Biochemist: The target is small ribosomal subunit protein uS17 from Gammaproteobacteria: MKDTRTLQGQVVSDKMDKSLVVLIKRRKKHPIGKYITLHSKIHVHDEKNEAKSGDIVLIGESRPFSKTKSWSLLKVIEKNIVQE

The starting minibinder is: GPPEEIDEEEFADMALSAMRSLFRNNGAEAAIRFYETNLRGDEAGERAYAEFLREMEEYLRRQ

The predicted pose of the binder on its target:
């Protein structure tokens, strides 16, 4: 079984066709015992245009689609806008 | 490639931009939900939200 890295983050841009910008956060314990937050952005491939800005998504590392896109959308965990 | 680490200022700028776009396209509730689900409790995110709120309140006052 291949180790496939997955991350959870929030979509901040879906302006480009089949492309997302996702922000992720990680907590790191500082040596003095205090936690700090590390922030990152990731360009993500969304083949079916399933995710929209504001959604919480699960993404996985995959073979590069381009120089800047080596992550793909695995699923939308929570839609920012819920239709009722 | 690995995630591109960004500092707090860039994170706050991107969060603010996202909230502005959500407000414009989907209304205040969408922008506030973005805050509640992802920024609440994050120092940089709280700063972005404070700025967003100031902008939104000024916009509404002018209506």
């Amino acid at each position: 079984m291949k180790d496939t890295r997955t991350l959870q983050g929030q979509v901040v841009s879906d302006k480009m066709d089949k492309s997302l910008v996702v922000l992720i956060k990680r907590r790191k314990k500082h040596p003095i015992g205090k936690y700090i937050t590390l922030h990152s952005k990731i360009h993500v491939h969304d083949e079916k245009n399933e995710a929209k800005s504001g959604d919480i998504v699960l993404i996985g590392e995959s073979r590069p689609f381009s120089k800047t896109k080596s992550w793909s959308l695995l699923k939308v965990i929570e839609k920012n806008i819920v239709q009722e | 490639g690995p995630p591109e680490e960004i500092d707090e200022e860039e994170f706050a700028d991107m969060a603010l931009s996202a909230m502005r776009s959500l407000f414009r396209n989907n209304g205040a509730e969408a922008a506030i939900r973005f805050y509640e689900t992802n920024l609440r409790g994050d120092e940089a995110g709280e700063r972005a939200y404070a700025e967003f709120l100031r902008e939104m309140e000024e916009y509404l006052r002018r209506q």

Every structure and binding effect discussed here is predicted by computation, not measured.

The first round is E4I. Binder Glu4, in the opening loop, lies against target Lys41, and their backbones hydrogen-bond. What happens?

Structural biologist: Computed binding goes down. Ile4 keeps both contacts, but binder Phe11 loses target Lys25. A negative side chain probably suits the neighboring lysine better than a hydrocarbon does.

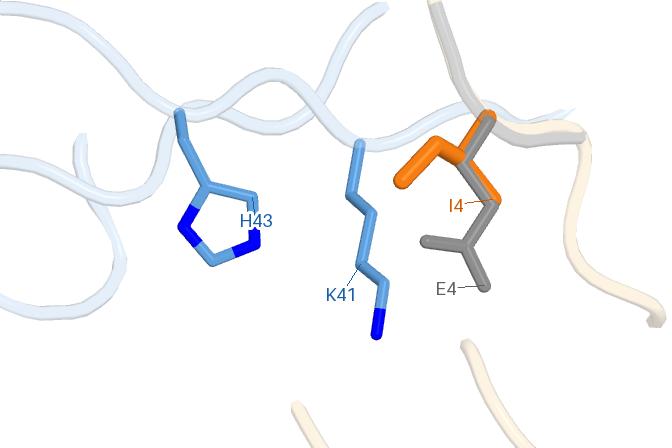
E4I beside target Lys41 and His43, with the old side chain gray, the new one orange and target residues blue. Only one of the repeated predictions is pictured each time, with dashes for its possible hydrogen bonds; the description keeps to bonds found in a majority of the models.

Biochemist: Next is A30K, in the second helix, where alanine's backbone hydrogen-bonds to target Asn80.

Structural biologist: Computed binding goes down sharply. Lysine adds contacts with target Asn80 and Val82, while binder Asp42 loses its salt bridge to target Lys25. Accommodating the long side chain may shift the binder.

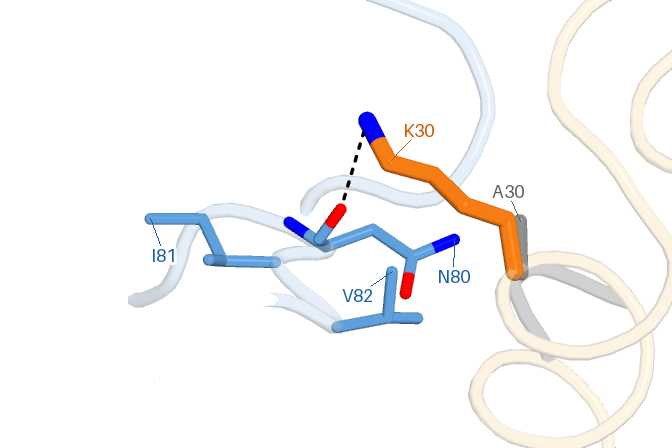
A30K with target Asn80, Ile81 and Val82.

Biochemist: What about E5Q? Binder Glu5 only grazes target Leu38, His39 and Ser40.

Structural biologist: Computed binding holds about steady. Glutamine is just as peripheral, so this charge seems to matter little.

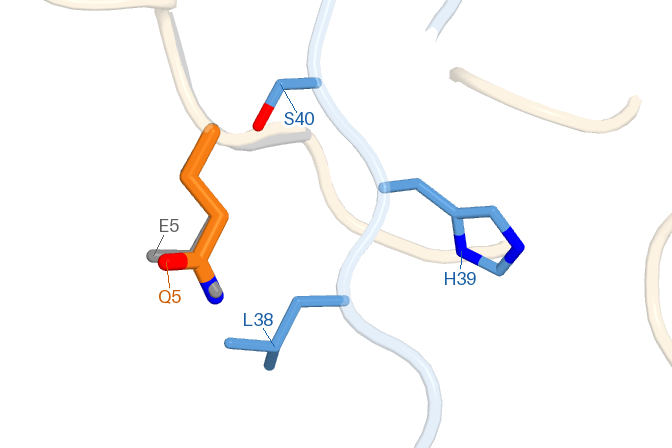
E5Q near target Leu38, His39 and Ser40.

Biochemist: F11Y adds a hydroxyl to a first-helix ring that rests on target Leu23, Lys25 and His39.

Structural biologist: Computed binding goes up, and this becomes the parent. Tyr11 retains Leu23 and His39, while binder Asn26 and Ala30 reach target Ile81. The hydroxyl shows no hydrogen bond to the target, so the cause is unclear.

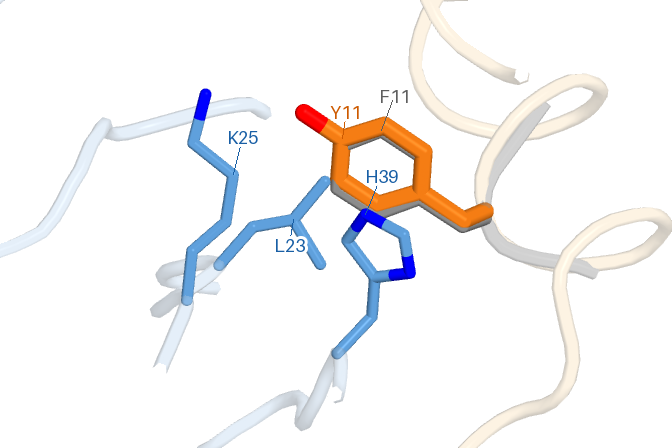
F11Y with target Leu23, Lys25 and His39.

Biochemist: And R33P? This second-helix arginine forms a salt bridge with target Glu78, lies against Asn80 and hydrogen-bonds to its backbone.

Structural biologist: Computed binding goes down. Proline merely brushes Asn80, and new contacts from binder Phe34 and Thr37 apparently don't replace arginine's polar interactions. Proline may also strain the helix.

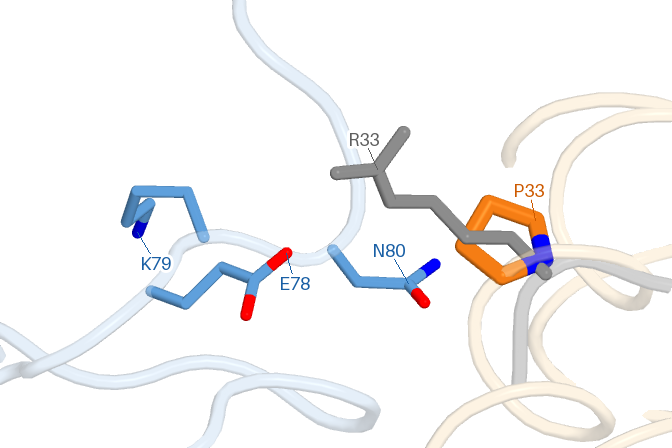
R33P with target Glu78, Lys79 and Asn80.

Biochemist: Back in the opening loop, P3E replaces a proline that nestles against target Ile24, Ile42 and Trp71.

Structural biologist: With this edit computed binding goes up, so the parent now carries F11Y and P3E. Glu3 forms a salt bridge with target Arg26, hydrogen-bonds to Ser40 and still touches Ile42. Binder Glu4 also pairs with target Lys41. These attractions plausibly outweigh the lost Ile24 and Trp71 contacts.

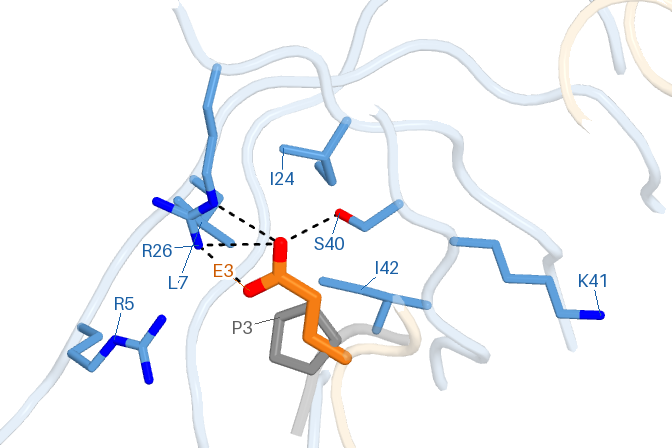
P3E among target residues including Ile24, Arg26, Ser40 and Ile42.

Biochemist: How does A15Q fare? That first-helix alanine has no consistent contact with the target.

Structural biologist: Computed binding goes down, although glutamine reaches target Leu23. A polar amide may be a poor partner for that hydrophobic side chain.

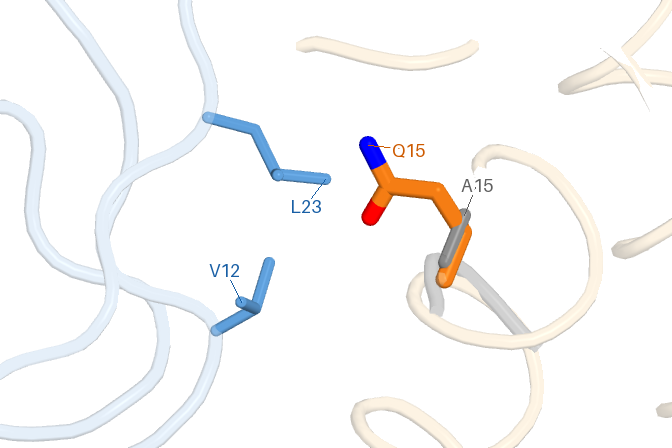
A15Q near target Val12 and Leu23.

Biochemist: One helical turn along comes A18V, where alanine sits against target Val12.

Structural biologist: Down goes computed binding. Valine still touches Val12, but binder Leu22, Arg33 and Phe34 lose their packing against target Ser53, Asn80 and Val12, respectively. The branched side chain may wedge the surfaces apart.

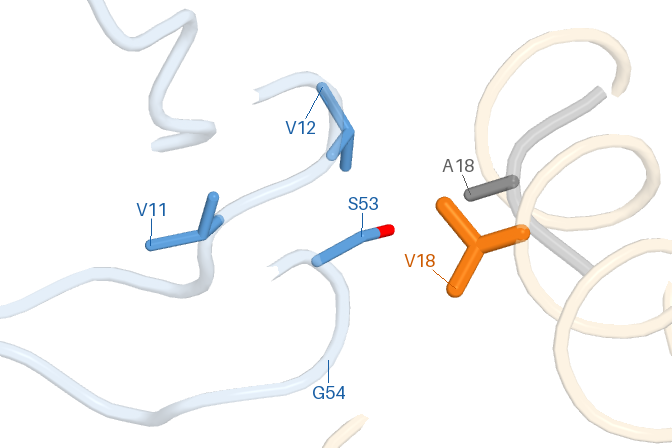
A18V with target Val11, Val12, Ser53 and Gly54.

Biochemist: Now I6V. Binder Ile6, in the loop, lies along target His39, Ser40 and Lys41, with a backbone hydrogen bond to His39.

Structural biologist: Computed binding goes down. Valine keeps all the same partners, so the contacts offer no explanation. Perhaps the smaller side chain buries less nonpolar surface.

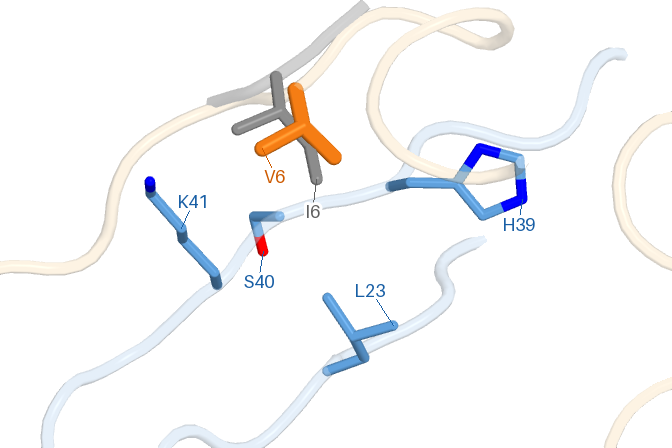
I6V with target Leu23, His39, Ser40 and Lys41.

Biochemist: D42E lengthens a loop residue that hydrogen-bonds to target His39.

Structural biologist: Computed binding is essentially unchanged, and the parent stays. Glutamate keeps that bond, forms a salt bridge with target Lys25 and touches Thr37. Binder Phe34 loses target Gly54, however, so gains and losses may cancel.

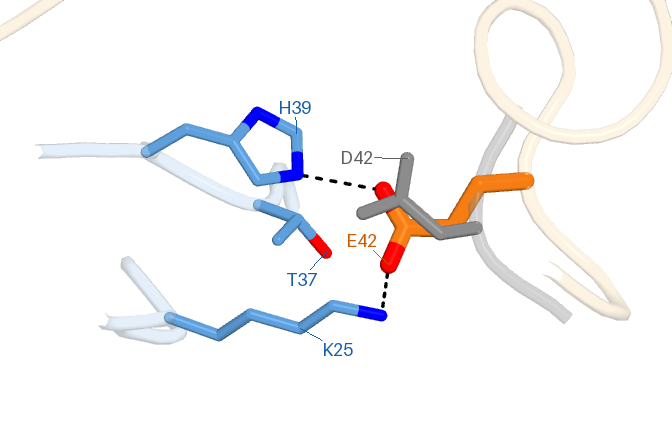
D42E with target Lys25, Thr37 and His39.

Biochemist: R33E reverses a charge. In the current parent, Arg33 leans on target Asn80 and hydrogen-bonds to its backbone.

Structural biologist: Computed binding goes down steeply. Glutamate trades Asn80 for target Ile81 and sits close to target Glu78. Repulsion between the acids probably compounds the loss of arginine's contacts.

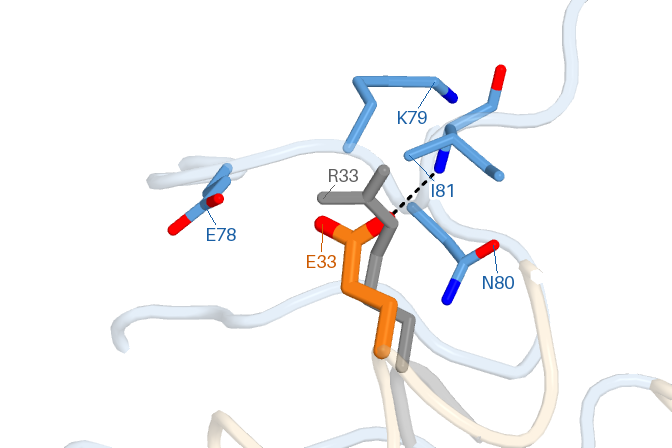
R33E with target Glu78, Lys79, Asn80 and Ile81.

Biochemist: What does A30N do? Alanine here still makes its backbone hydrogen bond to target Asn80.

Structural biologist: It makes computed binding go down. Asparagine preserves that bond and touches target Ile81. As with lysine, a larger polar side chain seems unwelcome, and asparagine also favors helices less than alanine does.

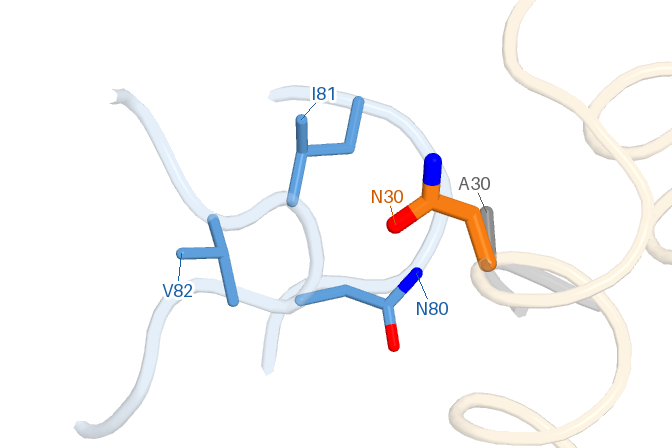
A30N with target Asn80, Ile81 and Val82.

Biochemist: And A30P, replacing the same alanine bonded to target Asn80?

Structural biologist: Computed binding stays roughly level, so the parent keeps alanine. Proline retains the backbone bond and meets target Ile81. Being compact and nonpolar, it may fit where lysine and asparagine don't.

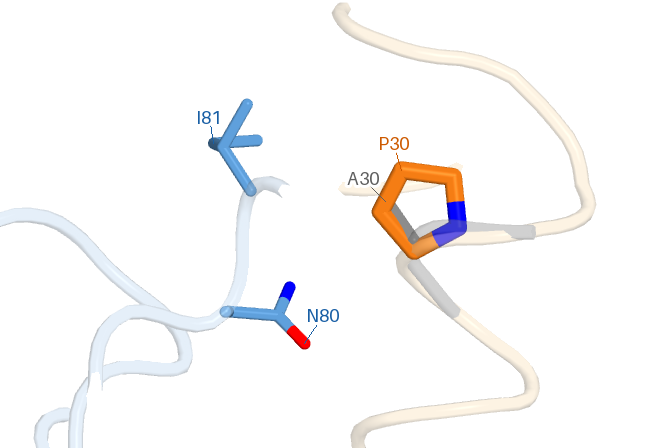
A30P with target Asn80 and Ile81.

Biochemist: I6N puts an amide where binder isoleucine lies along target His39, Ser40 and Lys41.

Structural biologist: Computed binding goes down a long way. The variant has no reliably predicted placement, so its contacts are unknown. Taken with valine, this suggests that isoleucine's nonpolar bulk helps anchor the loop.

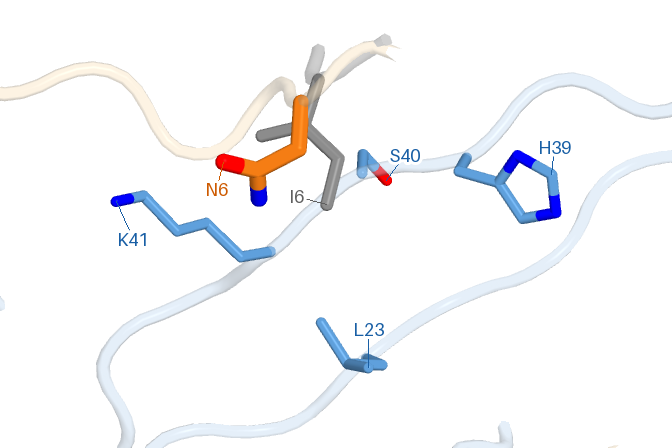
I6N laid onto the parent's pose, with target Leu23, His39, Ser40 and Lys41.

Biochemist: Y11W enlarges the ring that, in this parent, contacts target Leu23, Lys25 and His39.

Structural biologist: Computed binding goes down. Tryptophan keeps those partners and hydrogen-bonds to the backbones of target Ile24 and Ser40, but binder Ile6 loses its packing on target His39. The bigger ring may crowd the loop.

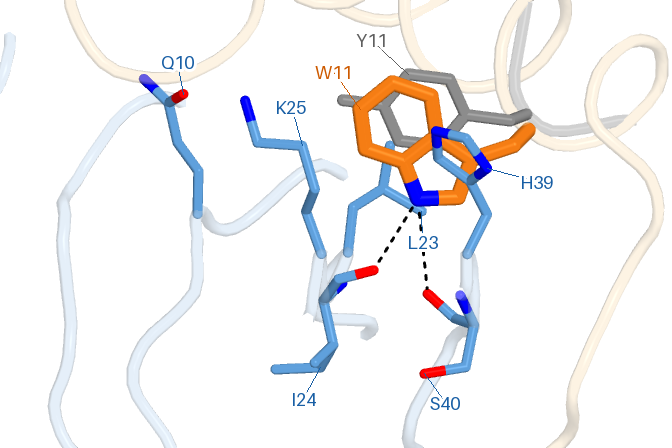
Y11W among target residues including Leu23, Ile24, Lys25, His39 and Ser40.

Biochemist: Y11A instead removes the ring from that patch of target Leu23, Lys25 and His39.

Structural biologist: Here too, computed binding goes down. Alanine reaches only His39, while binder Met14 loses target Leu23 and binder Phe34 loses target Val12. A medium-sized ring seems to fill the site and support the surrounding packing.

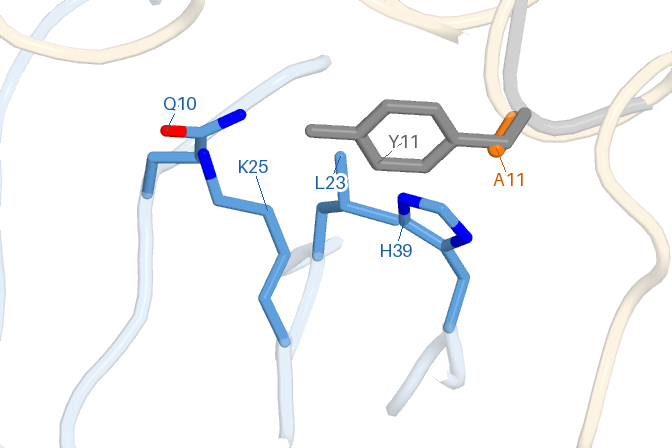
Y11A with target Gln10, Leu23, Lys25 and His39.

Biochemist: What about L22Y? This first-helix leucine rests on target Ser53.

Structural biologist: Computed binding goes down heavily. Tyrosine hydrogen-bonds to target Gly54's backbone and touches Asn80. Far away, binder Glu4 loses its salt bridge to target Lys41, and binder Ile6 leaves target Ser40. The ring probably repositions the binder at the loop's expense.

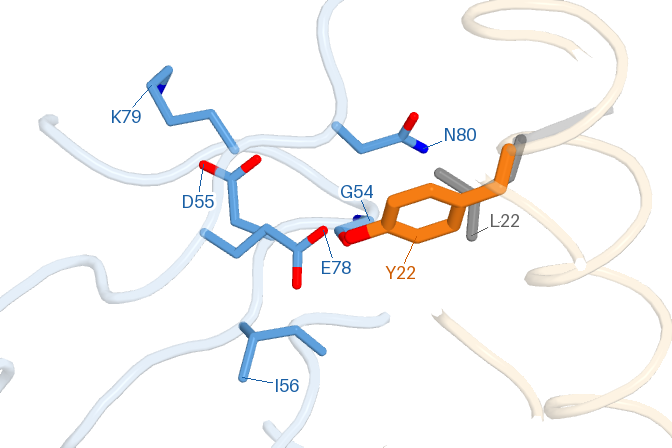
L22Y, with the parent laid onto the new pose, near target Gly54, Ile56, Glu78 and Asn80.

Biochemist: Which design comes out best?

Structural biologist: The one carrying P3E and F11Y, whose computed binding is far above the starting design's, with a confidently predicted interface: GPEEEIDEEEYADMALSAMRSLFRNNGAEAAIRFYETNLRGDEAGERAYAEFLREMEEYLRRQ

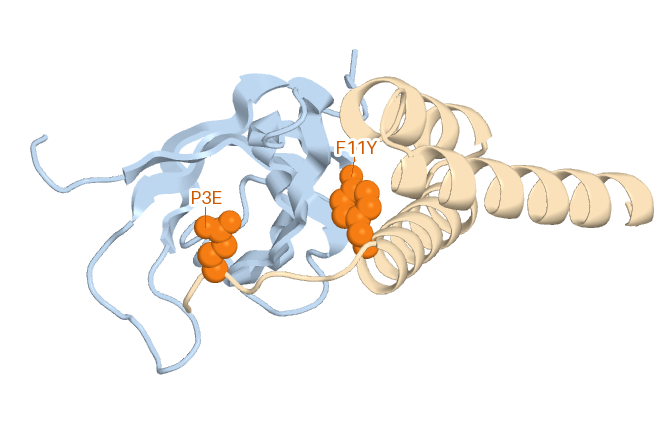
The final complex, with the target pale blue, the binder pale orange and the side chains that differ from the start as orange spheres.

Biochemist: So what does this target want from a binder?

Structural biologist: The predictions favor a loop running along target His39 to Lys41, held by backbone hydrogen bonds and by isoleucine at binder position 6. Glutamates at binder positions 3 and 4 complement target Arg26 and Lys41.

In the first helix, they favor tyrosine at 11, over target Leu23 and His39, small alanines at 15 and 18, and leucine at 22. In the second, they favor compact, nonpolar alanine or proline at 30 and arginine at 33, both beside target Asn80. Binder positions 5 and 42 tolerate conservative edits.

Avoid a smaller or polar residue at binder position 6, an acid or proline at 33, larger polar side chains at 30, and extra bulk at 15, 18 or 22. At 11, both tryptophan and alanine fall short. Added contacts alone are a poor guide, since several edits gain them while computed binding goes down.